# Tuning a minibinder against a GatB/YqeY domain-containing protein

Target, a GatB/YqeY domain-containing protein: MSIVTQMKADRILARTTDKGAFALLTNIIGEFDLARTQKANLNKSEDDIMINIVKIGIAHAKEELDSLKKVNASISKCERAMRDITTLEKYLPEMLSEDDLRAIAEEFALTGKKMPDMMKHLKAEYPNQYDGKLASTIAKEILN

Starting binder: SAEERLEKIKPYFERAIYFLKRYLEAVEEGDEESIEAMLIGLRKVFLDMLKAGLMDKETVEKIFKNFNPEKAREYLEFMEDFLDKYFGN

The predicted pose of the binder on its target:
Amino acid sequence: MSIVTQMKADRILARTTDKGAFALLTNIIGEFDLARTQKANLNKSEDDIMINIVKIGIAHAKEELDSLKKVNASISKCERAMRDITTLEKYLPEMLSEDDLRAIAEEFALTGKKMPDMMKHLKAEYPNQYDGKLASTIAKEILN
Amino acid sequence: SAEERLEKIKPYFERAIYFLKRYLEAVEEGDEESIEAMLIGLRKVFLDMLKAGLMDKETVEKIFKNFNPEKAREYLEFMEDFLDKYFGN
Repeated sequence: MSIVTQMKADRILARTTDKGAFALLTNIIGEFDLARTQKANLNKSEDDIMINIVKIGIAHAKEELDSLKKVNASISKCERAMRDITTLEKYLPEMLSEDDLRAIAEEFALTGKKMPDMMKHLKAEYPNQYDGKLASTIAKEILN
Repeated sequence: SAEERLEKIKPYFERAIYFLKRYLEAVEEGDEESIEAMLIGLRKVFLDMLKAGLMDKETVEKIFKNFNPEKAREYLEFMEDFLDKYFGN
């Protein structure tokens, strides 16, 4: 089941079981509907578009949490932002860590493979499970 | 180029829109702790734009000198219309 389909199903359930999640997912799905019509996204899969929106939403909620901490807001005020982060994180695939990426790059180095080989491997075996910029940086460091 | 500048502005406007919406919500609820927090977040966005050379100091100072919910709605509408015009269909 795609991330988009799963999130839409979760929103329907949340309408009666979790009003906070319902509001959050309604906003995220609305952002997805807008994003999929943009020129920059026409060649992207729905899941790739949604993952990017989820990552941005998490970043915004984390920035809000930081601002709340700066005013020493009560824990109950921070709870909404923390719950939003937790809710959205479940839609991200399990990510390869920096250490995981280094291990893969070192293995490729031992077999004489180069950066393009590693990037092709990651795309094939770990779709949406790695930070592309971090992976390319590590590949350049170890394989070039 | 003008296109490169627009791409740089987009994420800052998205952050500002987030905080403007949360600010207006907090005002409607009378939630003074959240009001203060959202203003801190919004100020950081504009200061980051200043540091990036995307906004001048006089403009940032003017925005916050007379900031209130009515101005927040005006800025929100402007930023949303801007993103729709340059990045929408």

The structures and binding effects described here, however plausible, are computed and not measured.

## Trial 1

Problem: The parent sequence is the best binder so far, initially the starting one. Its Glu14 grazes target His60, and its Ala37 packs against target Ser67, Leu68 and Val71. Label Glu14Asp + Ala37His as a predicted gain, loss or neutral for binding.

Solution: A predicted loss. The binder docks differently, with His37 against target Ala23, Leu24 and Arg80 and its backbone hydrogen-bonded to Asn27. Histidine may be too bulky for alanine's snug site.

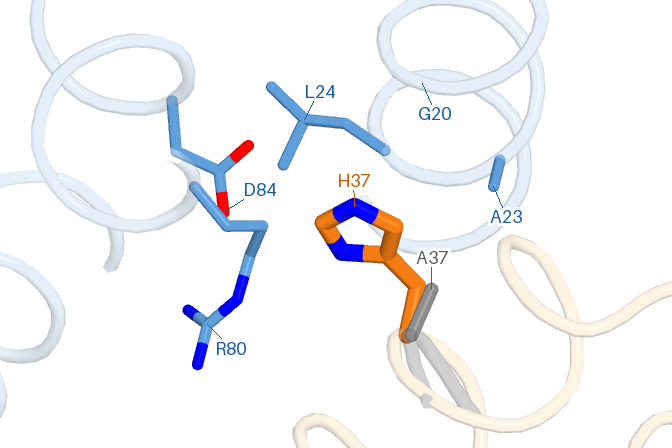
Ala37His, with the old binder overlaid on the new pose, near target Ala23, Leu24 and Arg80 (old side chain gray, new orange, target blue). These views use one predicted model apiece and draw its polar contacts as dashes; a bond that most other predictions lack is treated as absent in the text.

## Trial 2

Problem: Binder Glu25 brushes target Arg80, Ala37 nestles against the target helix, and Met38 rests on target Glu64 and Leu68. Could you tell me whether Glu25Asp + Ala37Phe + Met38His gains or loses predicted affinity?

Solution: It loses heavily, and no reliable pose emerges. Two adjacent rings could crowd the helix, though the swaps cannot be judged separately.

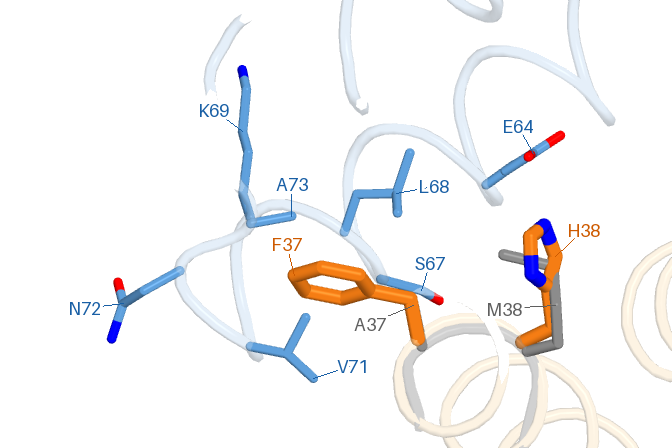
Ala37Phe + Met38His, overlaid on the parent's pose, near target Glu64, Ser67, Leu68 and Val71.

## Trial 3

Problem: Binder Glu14 skims target His60, Arg22 forms a salt bridge with target Glu64, and Glu36 packs against target Val71. Is Glu14Thr + Arg22His + Glu36Val predicted to bind tighter or looser?

Solution: Much looser, with no dependable placement. Histidine is shorter than arginine and mostly uncharged, so it probably forfeits the salt bridge.

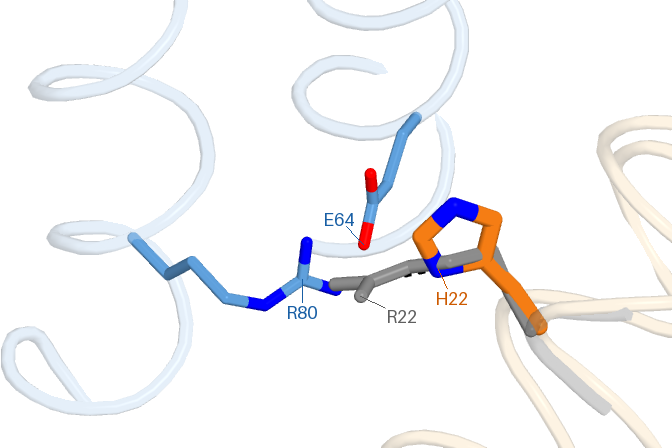
Arg22His beside target Glu64 and Arg80.

## Trial 4

Problem: Binder Glu25 lies near target Arg80, and Asp31 forms a salt bridge with target Lys77. Good or bad for predicted binding: Glu25Gln + Asp31Asn?

Solution: Very bad, and the pose becomes uncertain. Both swaps keep shape but remove negative charge, suggesting that this basic patch favors acidic partners.

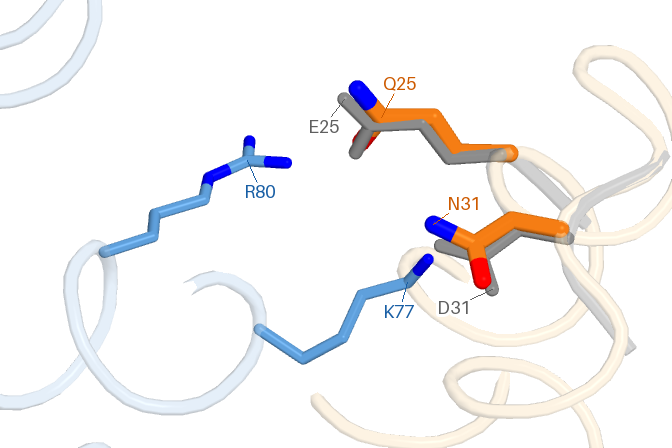
Glu25Gln + Asp31Asn, overlaid on the parent's pose, near target Lys77 and Arg80.

## Trial 5

Problem: Binder Ser34 scarcely reaches target Leu68 and Lys77, while Asn89 rests on target Thr37 and hydrogen-bonds to its backbone. Is Ser34Tyr + Asn89Glu a predicted gain, loss or neutral?

Solution: A large predicted gain, and both swaps join the parent sequence. Tyr34 packs against target Leu68 and hydrogen-bonds to Glu64 and Arg80. Glu89 still rests on target Thr37, without the hydrogen bond. Tyrosine plausibly fills space that serine leaves empty, its ring covering the leucine and its hydroxyl reaching charged groups, though its contribution is not isolated.

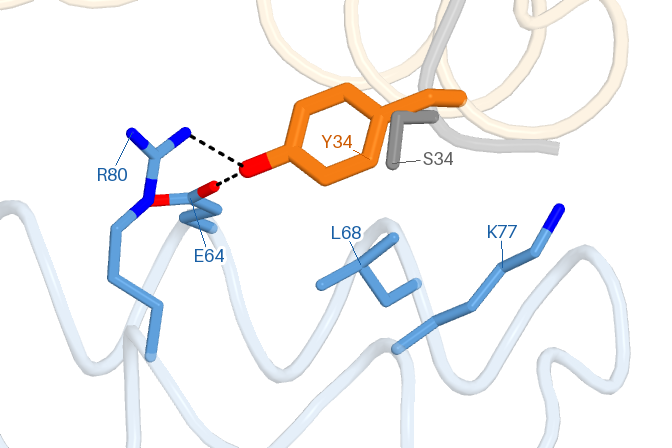
Ser34Tyr among target Glu64, Leu68, Lys77 and Arg80.

## Trial 6

Problem: Binder Tyr18 lies against target His60 and Glu64, hydrogen-bonding to the latter. Arg22 pairs with that glutamate, and Ile40 packs against target Lys70. Does Tyr18Phe + Arg22Lys + Ile40Tyr gain or lose predicted affinity?

Solution: It loses greatly, leaving no trustworthy pose. Lysine may not reproduce arginine's reach, or Tyr40 may be too large, but the cause is unresolved.

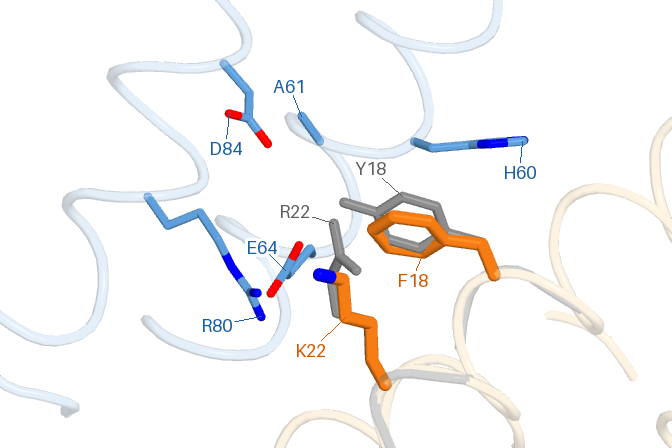
Tyr18Phe + Arg22Lys, overlaid on the parent's pose, near target His60, Glu64, Arg80 and Asp84.

## Trial 7

Problem: Binder Glu36 leans on target Val71, and Glu89 on target Thr37. Relative to the parent sequence, is Glu36Asp + Glu89Tyr a tighter or looser binder in the prediction?

Solution: Looser. Asp36 hardly reaches target Val71, and Tyr89 only brushes target Leu34 and Gln38. Binder Ile40 adds contact with target Ser67, which apparently cannot offset the thinner packing.

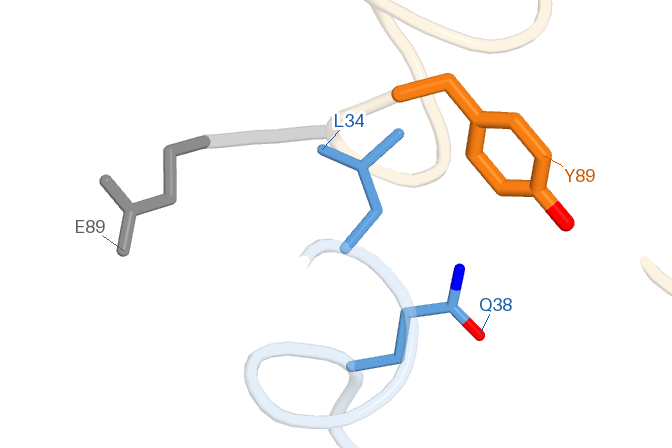
Glu89Tyr, with the old binder overlaid on the new pose, near target Leu34 and Gln38.

## Trial 8

Problem: Binder Phe19 covers target Glu63 and Glu64, while Ala37 sits against target Ser67, Leu68 and Val71. Is Phe19Ile + Ala37Phe expected to be good or bad for binding?

Solution: Very bad, with no convincing pose. A ring at 37 again accompanies a predicted loss, consistent with crowding, although removing Phe19's broad face may also matter.

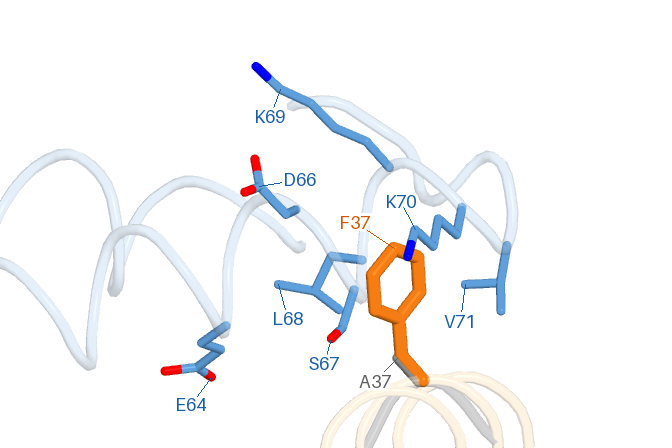
Ala37Phe, overlaid on the parent's pose, near target Ser67, Leu68 and Val71.

## Trial 9

Problem: Binder Glu25 now forms a salt bridge with target Arg80, and the Gly41 backbone hydrogen-bonds to target Ser67. Label the predicted effect of Glu25Phe + Gly41Ser: gain, loss or neutral.

Solution: Loss. Ser41 also hydrogen-bonds to target Ser67, but Phe25 finds no lasting partner, and binder Glu33 leaves target Ala73. The missing salt bridge is a likely cost.

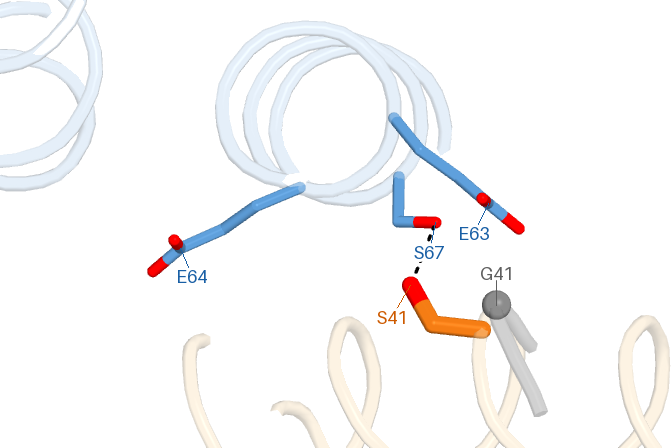
Gly41Ser beside target Glu63, Glu64 and Ser67.

## Trial 10

Problem: Binder Glu14 grazes target Ile56 and His60, Tyr18 packs against target His60 and Glu64 with a hydrogen bond to the latter, and Phe87 brushes target Gln38. Can you say whether Glu14Gln + Tyr18Phe + Phe87Leu gains or loses predicted affinity?

Solution: It gains, and all three swaps enter the parent sequence. Gln14 remains peripheral, Phe18 keeps the packing without the hydrogen bond, and Leu87 has no persistent target contact. The hydroxyl at 18 seems dispensable, but these contacts do not explain the gain.

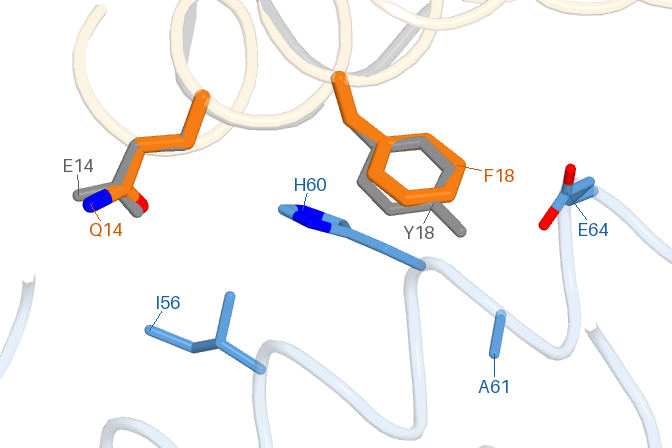
Glu14Gln + Tyr18Phe near target Ile56, His60 and Glu64.

## Trial 11

Problem: Binder Gln14 skims target Ile56 and His60, Glu33 packs against target Ala73 and forms a salt bridge with Lys77, and Ile40 rests on target Lys70. Is Gln14Tyr + Glu33Asp + Ile40His modelled as tighter or looser?

Solution: Far looser. Tyr14 only grazes target His60, and His40 stays on target Lys70. Asp33 merely brushes target Val71, suggesting that aspartate is too short to hold the salt bridge.

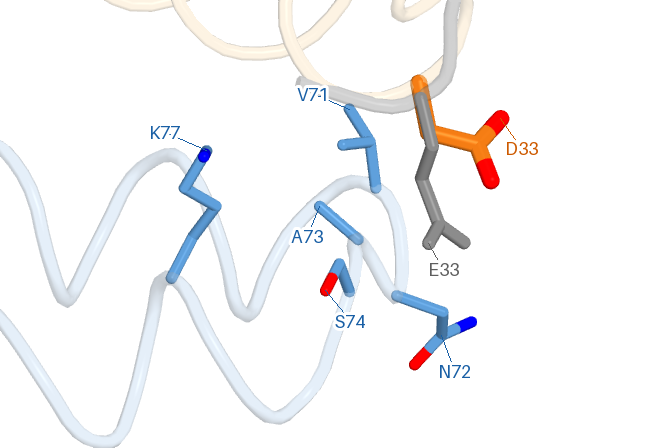
Glu33Asp near target Val71, Ala73 and Lys77.

## Trial 12

Problem: Binder Met38 packs against target Glu64, while binder Leu50 and Asp84 make no lasting target contact. Good or bad for predicted binding: Met38Arg + Leu50Lys + Asp84Lys?

Solution: Neither, so the parent sequence stays. Both lysines remain off the interface. Arg38 forms a salt bridge with target Glu64, while binder Arg22 loses its own with target Asp84, so the changes may cancel.

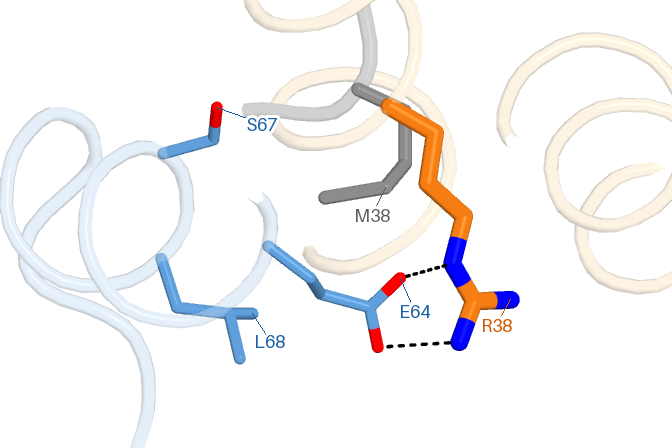
Met38Arg beside target Glu64, Ser67 and Leu68.

## Trial 13

Problem: Binder Phe18 lies across target His60 and Glu64, and Ile40 against target Lys70. Classify Phe18Leu + Ile40Glu as a predicted gain, loss or neutral.

Solution: A large predicted loss, with no settled pose. Leucine lacks the flat ring, and an acid near target Lys70 may be a poor substitute for nonpolar packing. Either could be responsible.

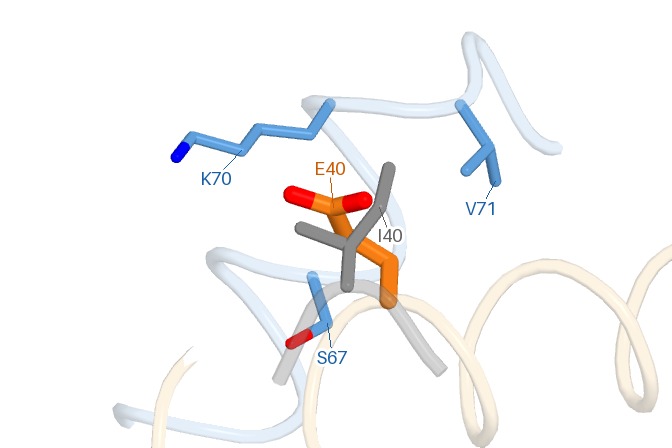
Ile40Glu near target Ser67, Lys70 and Val71.

## Trial 14

Problem: Binder Glu33 pairs with target Lys77, Ala37 meets target Ser67, Leu68 and Val71, and Glu89 now forms a salt bridge with target Lys39. Please tell me whether Glu33Asp + Ala37Ser + Glu89Asp gains or loses predicted affinity.

Solution: It loses substantially. Both shortened acids give up their salt bridges, and Ser37 loses target Val71. Binder Glu29 replaces Asp31 as a partner for target Lys77, apparently without compensating. Reach seems to matter alongside charge.

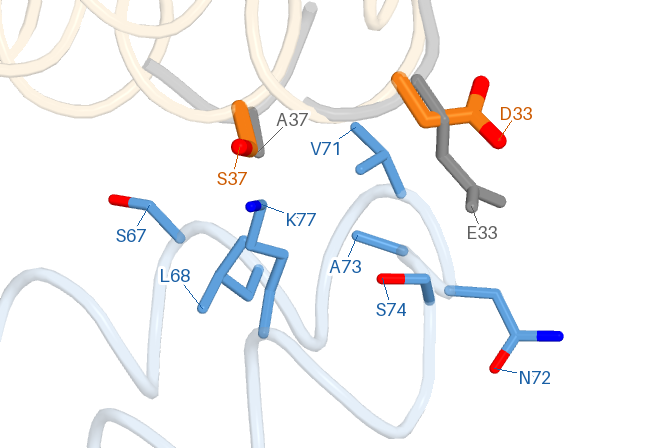
Glu33Asp + Ala37Ser near target Ser67, Leu68, Val71, Ala73 and Lys77.

## Trial 15

Problem: Binder Phe19 packs against target Glu63 and Glu64, Glu33 against target Ala73 and Lys77, and Met38 against target Glu64. Is Phe19Val + Glu33Ser + Met38Phe expected to bind tighter or looser?

Solution: Much looser, with no credible placement. Losing a ring at 19, losing charge at 33 and adding bulk at 38 could each contribute.

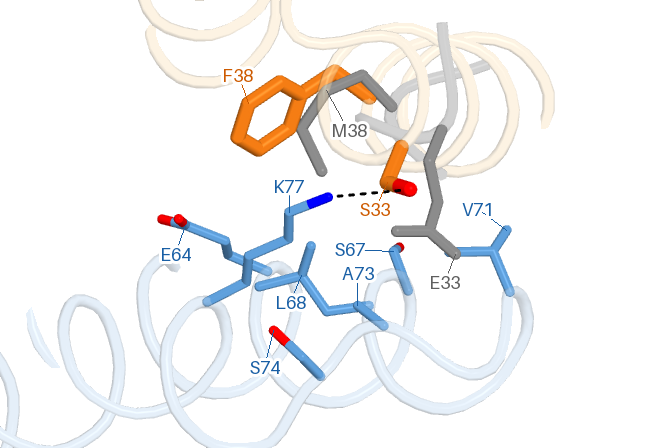
Glu33Ser + Met38Phe near target Glu64, Leu68, Ala73 and Lys77.

## Trial 16

Problem: Binder Ala37 touches target Ser67, Leu68 and Val71, and Glu89 pairs with target Lys39. Good or bad in the prediction: Ala37Pro + Glu89Lys?

Solution: Bad. Pro37 keeps alanine's contacts, but binder Glu33 slips off target Ala73 and Ile40 off Lys70, perhaps because proline distorts the helix. Lys89 scarcely meets target Lys39, consistent with repulsion.

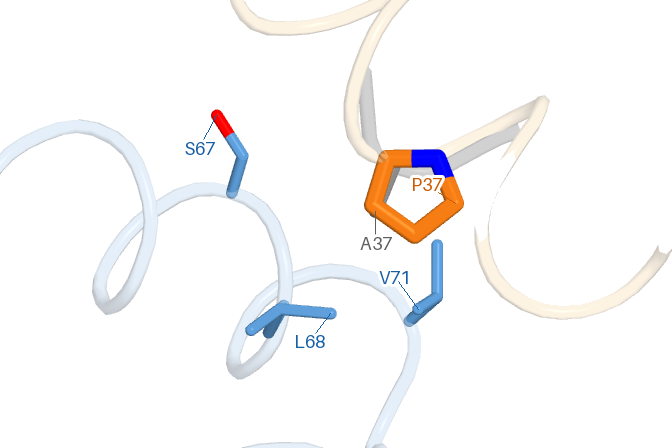
Ala37Pro against target Ser67, Leu68 and Val71.

## Trial 17

Problem: Binder Phe18 covers target His60 and Glu64, Glu36 leans on target Val71, and Ala37 fits against target Ser67, Leu68 and Val71. Label Phe18Lys + Glu36Gln + Ala37Val as a predicted gain, loss or neutral.

Solution: A large predicted loss, without a reliable pose. Lysine removes the aromatic face, and branched valine may crowd alanine's site.

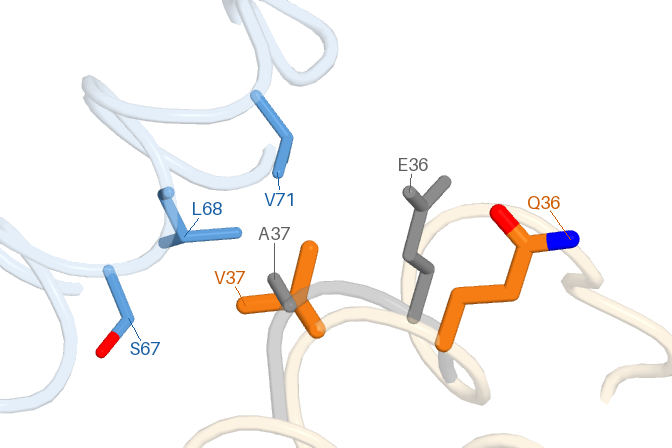
Glu36Gln + Ala37Val near target Ser67, Leu68 and Val71.

## What this target wants

The best design comes from trial 10. It carries Glu14Gln + Tyr18Phe + Ser34Tyr + Phe87Leu + Asn89Glu and is predicted to bind far better than the starting binder, with a confidently modelled interface.

Final binder: SAEERLEKIKPYFQRAIFFLKRYLEAVEEGDEEYIEAMLIGLRKVFLDMLKAGLMDKETVEKIFKNFNPEKAREYLEFMEDFLDKYLGE

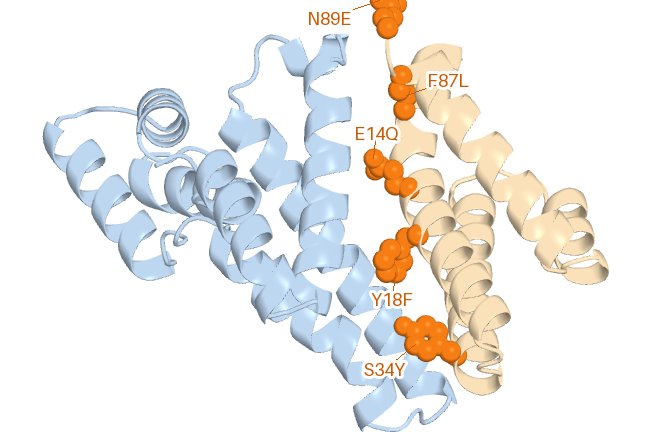
The final complex, with the target pale blue, the binder pale orange and the changed side chains as orange spheres.

Because swaps always come in groups, each preference is an inference. The predictions favor aromatic rings at binder positions 18 and 19, over target His60, Glu63 and Glu64, and tyrosine at 34, linking target Leu68, Glu64 and Arg80. Small Ala37 and Gly41 suit the close approach to target Ser67, while Glu36 and Ile40 pack against target Val71 and Lys70. Position 38 appears to accept flexible methionine or arginine.

Around this core, the predictions favor matched charges. Binder Arg15 pairs with target Glu63, and Arg22 with target Glu64 and Asp84. Binder Glu25 meets target Arg80, Asp31 and Glu33 meet target Lys77, and Glu89 meets target Lys39.

The predictions argue against shortening or neutralizing these acids, replacing Arg22, removing the rings at 18 and 19, adding a ring at 38, or putting anything bulkier or more polar than alanine at 37.